# A nanobody against aegerolysin Aa-Pri1

Target, aegerolysin Aa-Pri1: MAYKQWIGIKNRSRLRRGDIRIKDAKLVSGKFYRGSKDNEITPSEINKIVIAPQSEASVHSCGRSDEARGTEGQYTLYEWNGTHETKICQVYWSAPWGAYSNVLSIRDWDPNTSDYSVIKDDVQQDSTIGNVEVVIAKLA

Starting nanobody, numbered sequentially like the target: EVQLVESGGGLVQAGGSLRLSCVASGITFSLDAMAWYRQPPGNERDWVATIGERGTAYADSVKGRFTVSRDNAKNTLYLQMNSLEPEDTATYYCWDPDRRIWGQGTLVTVSS

Predicted starting complex, target first:
């Protein structure tokens, strides 16, 4: 069952001020859901997520029961300070059906030049990805 | 008040090893994530290594040579540095993203 291939990404803001927002959510395969896997939501609904300072919000995705594919997708994290958006990174994942070639990666982000610290969990290769965390702070 | 204090720096010959410590005071160290950064003399800060609840990550320049770890019972973050090279010369800092605090740094000098 492709429902077995799922990810729950908890995006944790450690910003002192400014919101973290999501843009450009998209799927290569699978669906986004909220609460139950039967409650499919759209990429547009993911793009409305706003994470207050020191708070968190989760993005969930799973495979579709009628497809032999797991979940693969991405979204972009931005800081909004009331007047300006600043890109933080892209979050990418893949939990393929039929194999454990799992990926969670932080893209469009250079730890040496970014103003942001972005720390993610590792993913195991012996089961679906499941729940993972991404912690975002400002270095200065 | 939480403070981070690095130690274990010093002068070492190329090819040698050092183990850095970062001790948190004031509360338990059981945090979601911690990181090591370094600042070479006259240069900007470089990321070295990250440790989260699950897993670690390393800069390409230190992979296979450095290992980050922690002991939450001792409120201590470690950086084991092996096969040191002169390019590793820097002040090393620990970073706590949850509390947004830096340690004061410990100097590592690698002589050729």
């Amino acid at each position: 069952m492709a429902y077995k291939q799922w990810i729950g990404i908890k995006n944790r803001s450690r910003l002192r001020r400014g919101d973290i927002r999501i843009k450009d959510a998209k799927l290569v395969s699978g669906k986004f859901y909220r609460g139950s896997k039967d409650n499919e939501i759209t990429p547009s609904e993911i793009n409305k997520i706003v994470i207050a300072p020191q708070s968190e919000a989760s993005v969930h995705s799973c495979g579709r029961s009628d497809e032999a594919r797991g979940t693969e997708g991405q979204y972009t994290l931005y800081e909004w300070n009331g007047t300006h958006e600043t890109k933080i990174c892209q979050v990418y994942w893949s939990a393929p059906w039929g194999a454990y070639s799992n990926v969670l990666s932080i893209r469009d982000w250079d730890p040496n030049t970014s103003d942001y610290s972005v720390i993610k969990d590792d993913v195991q290769q012996d089961s679906t990805i499941g729940n993972v965390e991404v912690v975002i702070a400002k270095l200065a | 008040e939480v403070q981070l204090v690095e130690s274990g720096g010093g002068l070492v010959q190329a090819g040698g090893s050092l183990r850095l410590s970062c001790v948190a005071s004031g509360i338990t160290f059981s945090l979601d994530a911690m990181a090591w950064y370094r600042q070479p003399p006259g240069n900007e800060r470089d990321w070295v290594a990250t440790i989260g609840e699950r897993g670690t990550a390393y800069a390409d320049s230190v992979k296979g040579r450095f290992t980050v770890s922690r002991d939450n019972a001792k409120n201590t973050l470690y950086l084991q540095m092996n096969s040191l090279e002169p390019e590793d010369t820097a002040t090393y800092y620990c970073w706590d993203p949850d509390r947004r605090i830096w340690g004061q740094g410990t100097l590592v000098t690698v002589s050729s």

All structures and binding outcomes here are computed, not measured.

## The CDR loops along the target's strands

Problem: In CDR3, the binder's P97 packs against the target's I119. What does P to D at position 97 do?

Solution: The modelled interface deteriorates sharply, with no reliable pose. A carboxylate beside a hydrophobic side chain probably gives up water without gaining a partner. The starting design remains the parent, the design each mutation builds on.

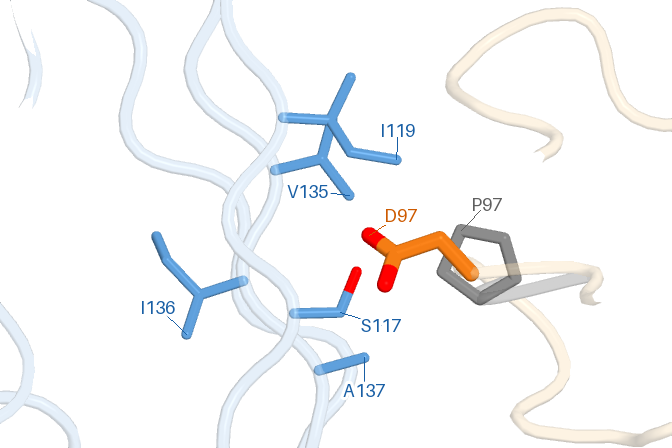
P to D at position 97, overlaid on the parent's pose, with the old side chain gray, the new one orange and target residues, including I119 and V135, blue. Here and below, any dashes link polar atoms that lie close in one sampled model; the text follows the consensus of the predictions, so the two can differ.

Problem: The binder's T56, in CDR2, only grazes the target's D122. How does T to I at position 56 fare?

Solution: Predicted affinity falls, and the pose becomes uncertain. Threonine's small, polar side chain may suit this edge, though so faint a contact explains little. T56 stays.

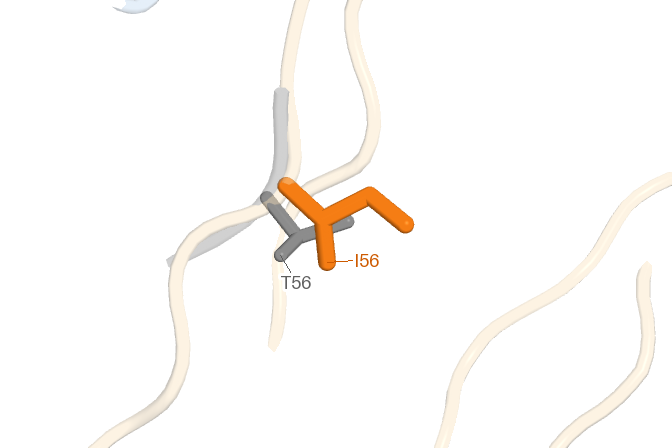
T to I at position 56, with no target residue near enough to draw.

Problem: R54 in CDR2 packs and forms a salt bridge with the target's D121. It also hydrogen-bonds to the backbones of the target's D122 and N131. What follows from R to Y at position 54?

Solution: The mutation is computed to be highly unfavorable, leaving no dependable pose. Tyrosine lacks the positive charge that likely anchors this loop, and the parent keeps R54.

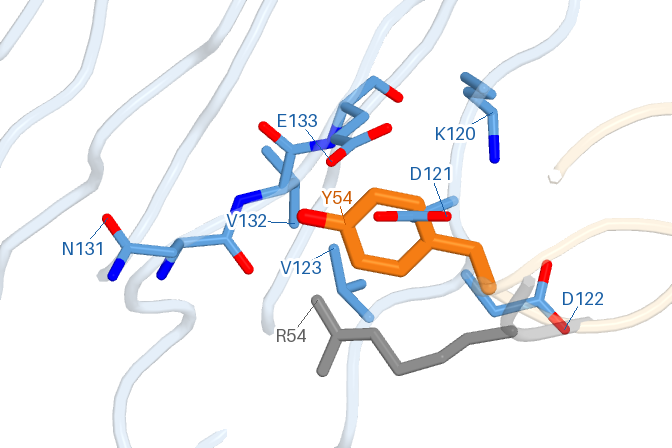
R to Y at position 54, overlaid on the parent's pose near target D121, D122 and N131.

Problem: A33 in CDR1 rests on the target's I119. What happens with A to F at position 33?

Solution: The modelled interface improves. The ring keeps I119 and reaches the target's R14, S117, V118, V135 and A137, plausibly covering a largely hydrophobic surface that alanine leaves open. This design becomes the parent.

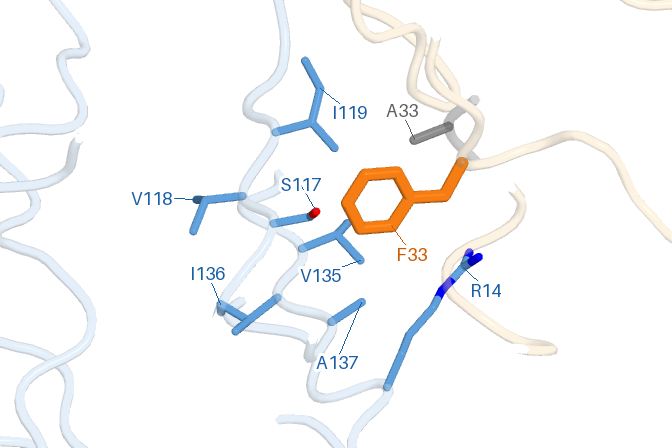
A to F at position 33, among target R14, S117, I119 and V135.

Problem: The binder's R99, in CDR3, just brushes the target's R16. How does R to E at position 99 turn out?

Solution: It is predicted to weaken binding greatly, and no convincing pose emerges. Opposite charges might be expected to attract, so the contacts do not explain this. R99 remains.

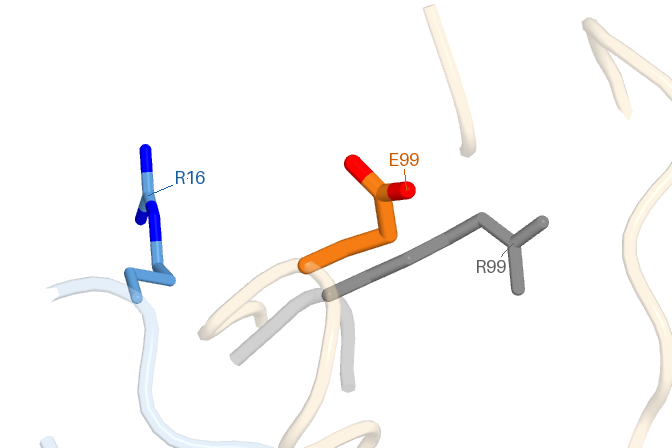
R to E at position 99, beside target R16.

Problem: T50 in CDR2 packs against the target's I119. What comes of Y in its place, T to Y at position 50?

Solution: Predicted affinity drops steeply, and the nanobody has no trustworthy placement. A large ring may not fit where threonine already meets the target. The parent is unchanged.

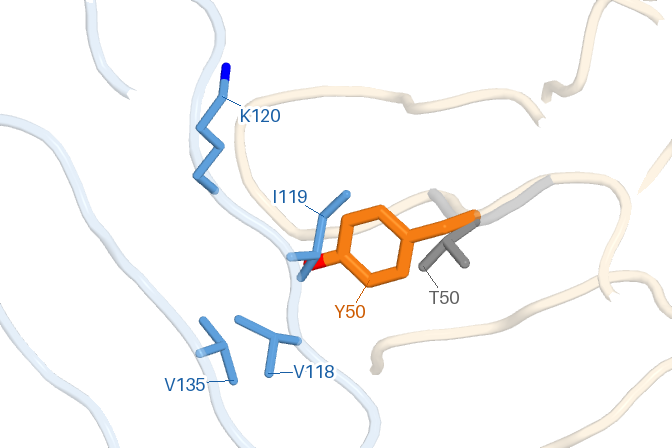
T to Y at position 50, overlaid on the parent's pose near target I119 and V135.

Problem: D98 in CDR3 packs and forms a salt bridge with the target's R14. What is the effect of D to V at position 98?

Solution: The mutation is computed to be favorable and joins the parent. Valine still packs on R14, without the salt bridge, while the binder's P97 takes over from its W95 in packing on the target's S117. An exposed ion pair can be worth little, and valine may suit the hydrocarbon stem of arginine better.

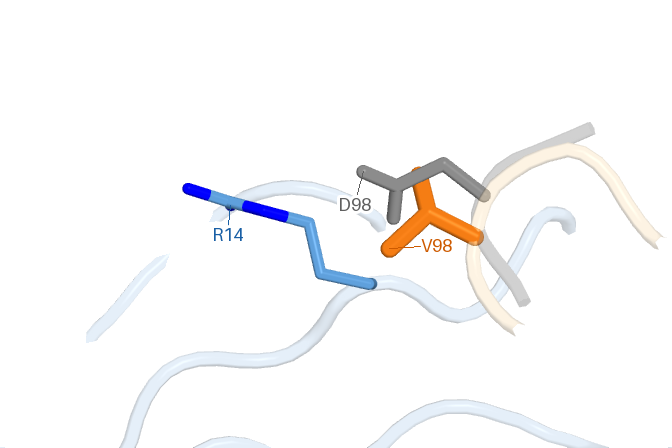
D to V at position 98, next to target R14.

## CDR2, CDR3 and their charged neighbors

Problem: The binder's R54 now bridges to both D121 and E133 of the target, and retains its backbone bond to D122. What does R to L at position 54 bring?

Solution: The modelled interface deteriorates badly, and no pose is well supported. Leucine offers packing but cannot pair with carboxylates, which again points to charge. The arginine stays.

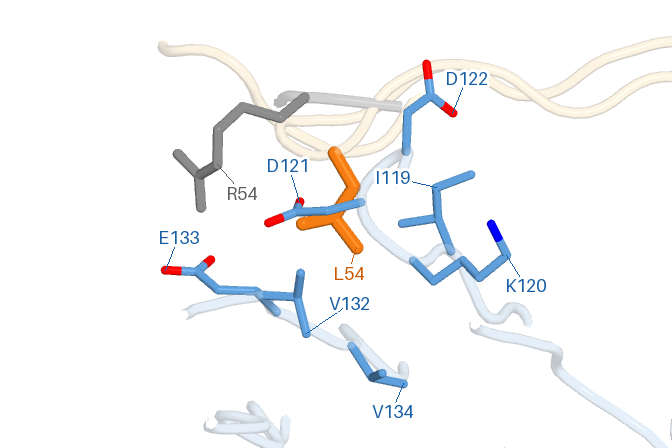
R to L at position 54, overlaid on the parent's pose near target D121 and E133.

Problem: R100 in CDR3 packs on the target's R16, despite their like charges, and on A140. It also hydrogen-bonds to the backbone of the target's K138. How does R to D at position 100 fare?

Solution: Predicted affinity falls a long way, with no credible pose, so R100 is retained. Aspartate is short and cannot donate a side-chain hydrogen bond. Lost reach and bonding probably outweigh any relief from repulsion.

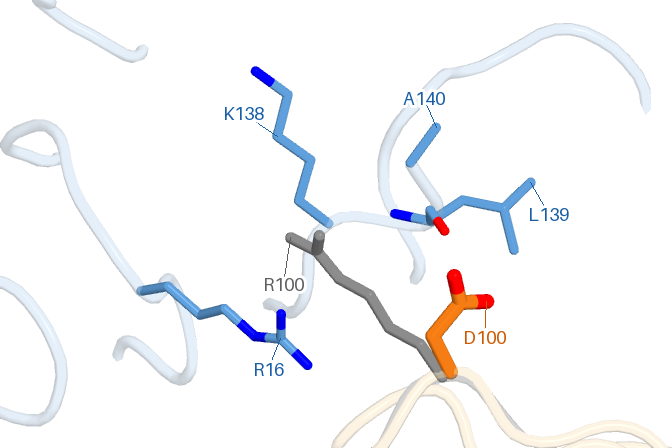
R to D at position 100, overlaid on the parent's pose near target R16, K138 and A140.

Problem: The binder's A57, in CDR2, makes only glancing contact with the target's I119. What happens with A to V at position 57?

Solution: The mutation is computed to be very unfavorable and is dropped. Valine does pack on I119, but the binder's R100 stops packing on the target's R16. The added bulk may nudge the nanobody, gaining locally at a cost elsewhere.

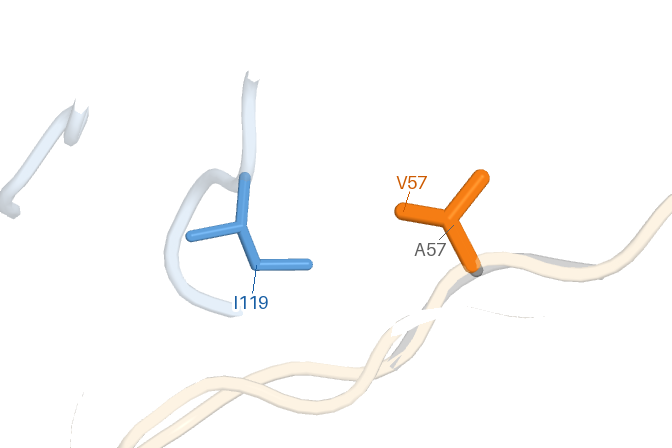
A to V at position 57, beside target I119.

Problem: In the current parent, the binder's T56 makes a backbone hydrogen bond with the target's D122. What does T to N at position 56 do?

Solution: It is predicted to weaken binding substantially. The bond disappears, and asparagine merely skims the target's I119 and D122. Since isoleucine also does worse than threonine, the backbone may need both its branched shape and its hydroxyl to sit well. T56 is kept.

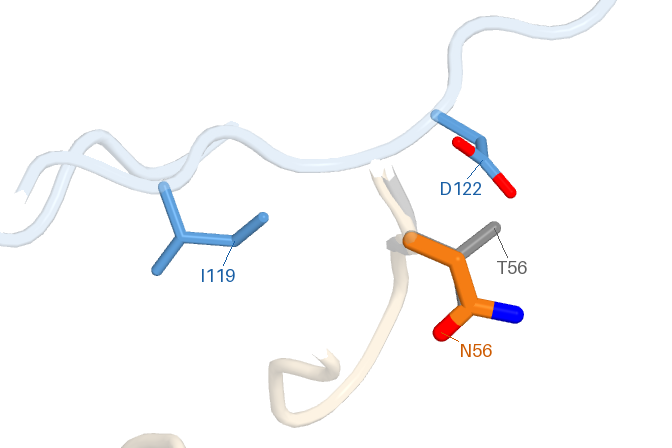
T to N at position 56, near target I119 and D122.

Problem: The binder's R54 still pairs with the target's D121 and E133 and bonds to the backbone of D122. What about R to V at position 54?

Solution: Predicted affinity plunges, and the pose is again unreliable. Aromatic, long aliphatic and short branched replacements all fare poorly, suggesting that this acidic patch needs arginine's charge and reach. The parent stands.

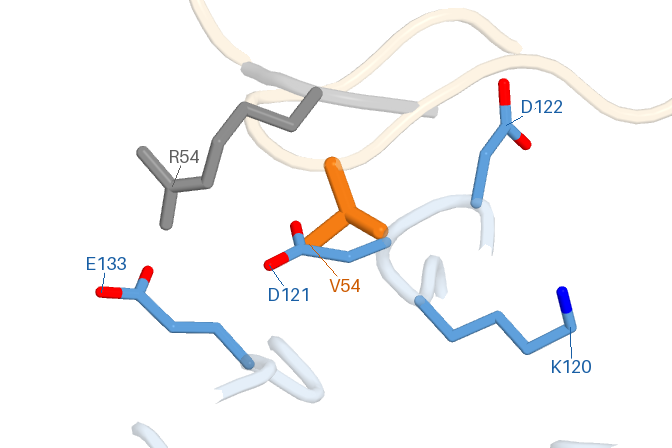
R to V at position 54, overlaid on the parent's pose near target D121, D122 and E133.

Problem: The binder's E53, in CDR2, lies close to another negative charge, the target's E133. What follows from E to R at position 53?

Solution: The mutation is predicted to strengthen binding and is carried forward. R53 packs and forms salt bridges with the target's D121 and E133, and adds a backbone hydrogen bond with D121. Turning repulsion into attraction is the likely gain.

The pose also shifts. The binder's F33 trades the target's S117 and V118 for D121 and E133, its R54 gives up the bridge to E133, and its framework Y37 packs on the target's L139.

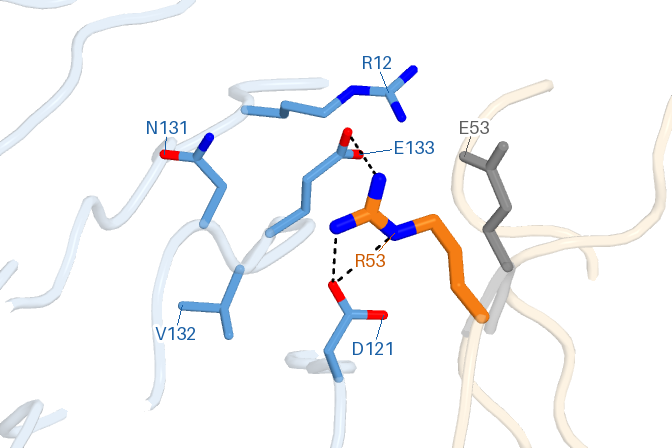
E to R at position 53, near target D121 and E133.

## The surface around the target's I119

Problem: The binder's F33 now packs on the target's I119, K120, D121, E133 and V135, and its P97 on I119 and V135. What results from F to A at position 33 together with P to A at position 97?

Solution: Predicted affinity rises, and both mutations enter the parent. A33 packs on I119 and V135, while A97 lightly touches those and the target's R14, S117 and A137. The binder's R100 gains a hydrogen bond to the target's Q54, and its R53 loses the backbone bond with D121.

After the shift, smaller side chains may let the surfaces settle together, with no ring against acidic residues. Neither mutation is tested alone, so neither can take the credit.

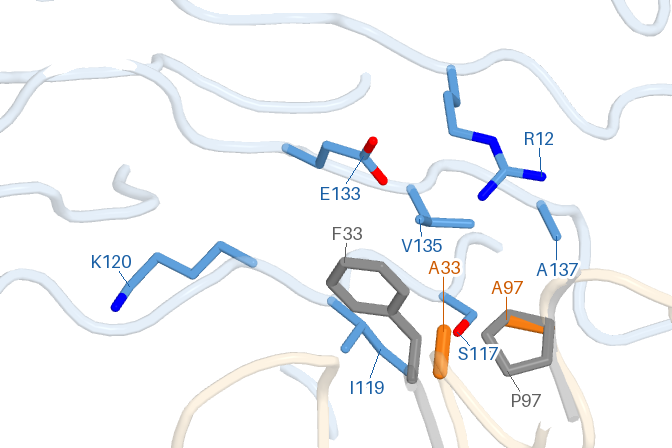
F to A at position 33 and P to A at position 97, around target I119, E133 and V135.

Problem: The binder's T50 packs on the target's I119, and its A97 sits loosely over I119 and the neighboring residues. How do T to V at position 50 and A to V at position 97 fare together?

Solution: The pair is computed to be strongly unfavorable, yields no reliable pose and is set aside. Valine resembles threonine in shape but lacks its hydroxyl, and it is bulkier than alanine. Either difference could be responsible.

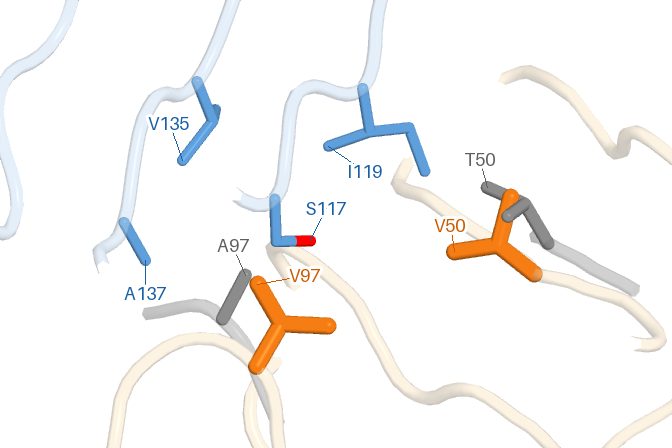
T to V at position 50 and A to V at position 97, near target S117, I119 and V135.

Problem: The binder's I51, in CDR2, has only marginal contact with the target's I119. What does I to T at position 51 do?

Solution: Predicted affinity is essentially unchanged, and the parent keeps I51. Threonine is just as peripheral. The binder's R53 and R54 gain hydrogen bonds with the target's D121 and D122 respectively, while its R100 loses the one to Q54. These changes may roughly cancel.

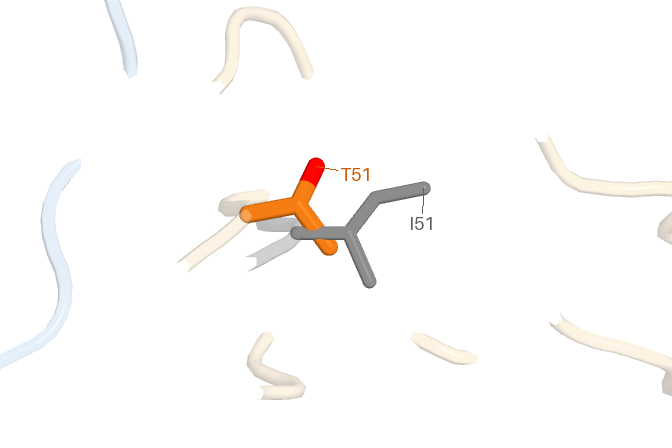
I to T at position 51, with no target residue close enough to appear.

Problem: The binder's A97 still grazes the target's R14, S117, I119, V135 and A137. What comes of A to F at position 97?

Solution: The modelled interface deteriorates, so A97 stays. The ring packs on the target's S117, V118 and I119, but the binder's A33 loses I119 and V135, and its W95 stops packing on S117. Phenylalanine probably props the surfaces apart.

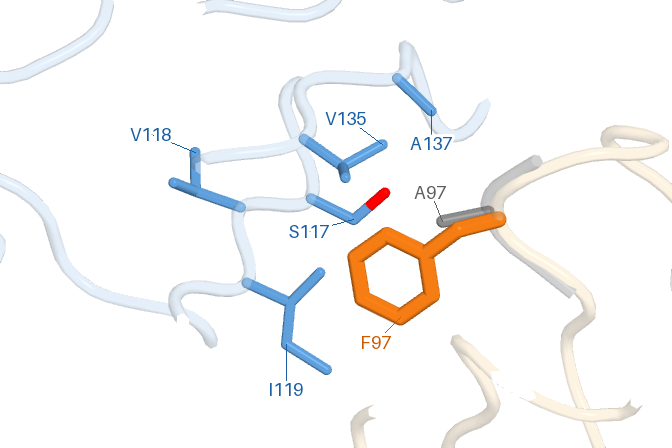
A to F at position 97, among target S117, V118, I119 and V135.

## What the target wants

The best design carries E to R at position 53, P to A at position 97 and D to V at position 98. Its interface is modelled with confidence, and its predicted binding is far stronger than that of the start.

Final sequence: EVQLVESGGGLVQAGGSLRLSCVASGITFSLDAMAWYRQPPGNERDWVATIGRRGTAYADSVKGRFTVSRDNAKNTLYLQMNSLEPEDTATYYCWDAVRRIWGQGTLVTVSS

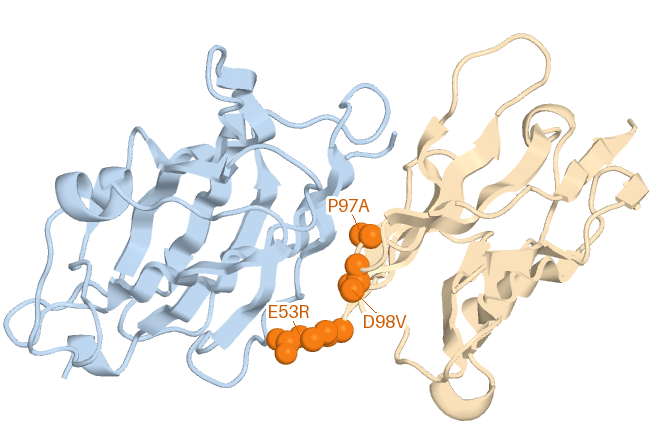
The whole final complex, with the target pale blue, the binder pale orange and side chains that differ from the start as orange spheres.

The predictions favor arginines at binder positions 53 and 54, facing the target's acidic D121 and E133. Around the target's I119 and V135, they favor compact binder residues: A33, T50, A57 and A97, with T56 at the edge. A ring at position 33 helps in the earlier pose but is dispensable in the final design.

Near the target's R14 and R16, the predictions favor a neutral V98 and the long side chains of R99 and R100. Binder aromatics complete the modelled interface, though no trial varies them: Y37, W95 and W102 gather on the target's L139, and W47 lies on P111.

The computed outcomes argue against acidic residues at binder positions 53 and 97 to 100, even beside the target's arginines. They also argue against neutral replacements for R54 and extra bulk at positions 50, 57 and 97, where a new contact can cost others across the interface.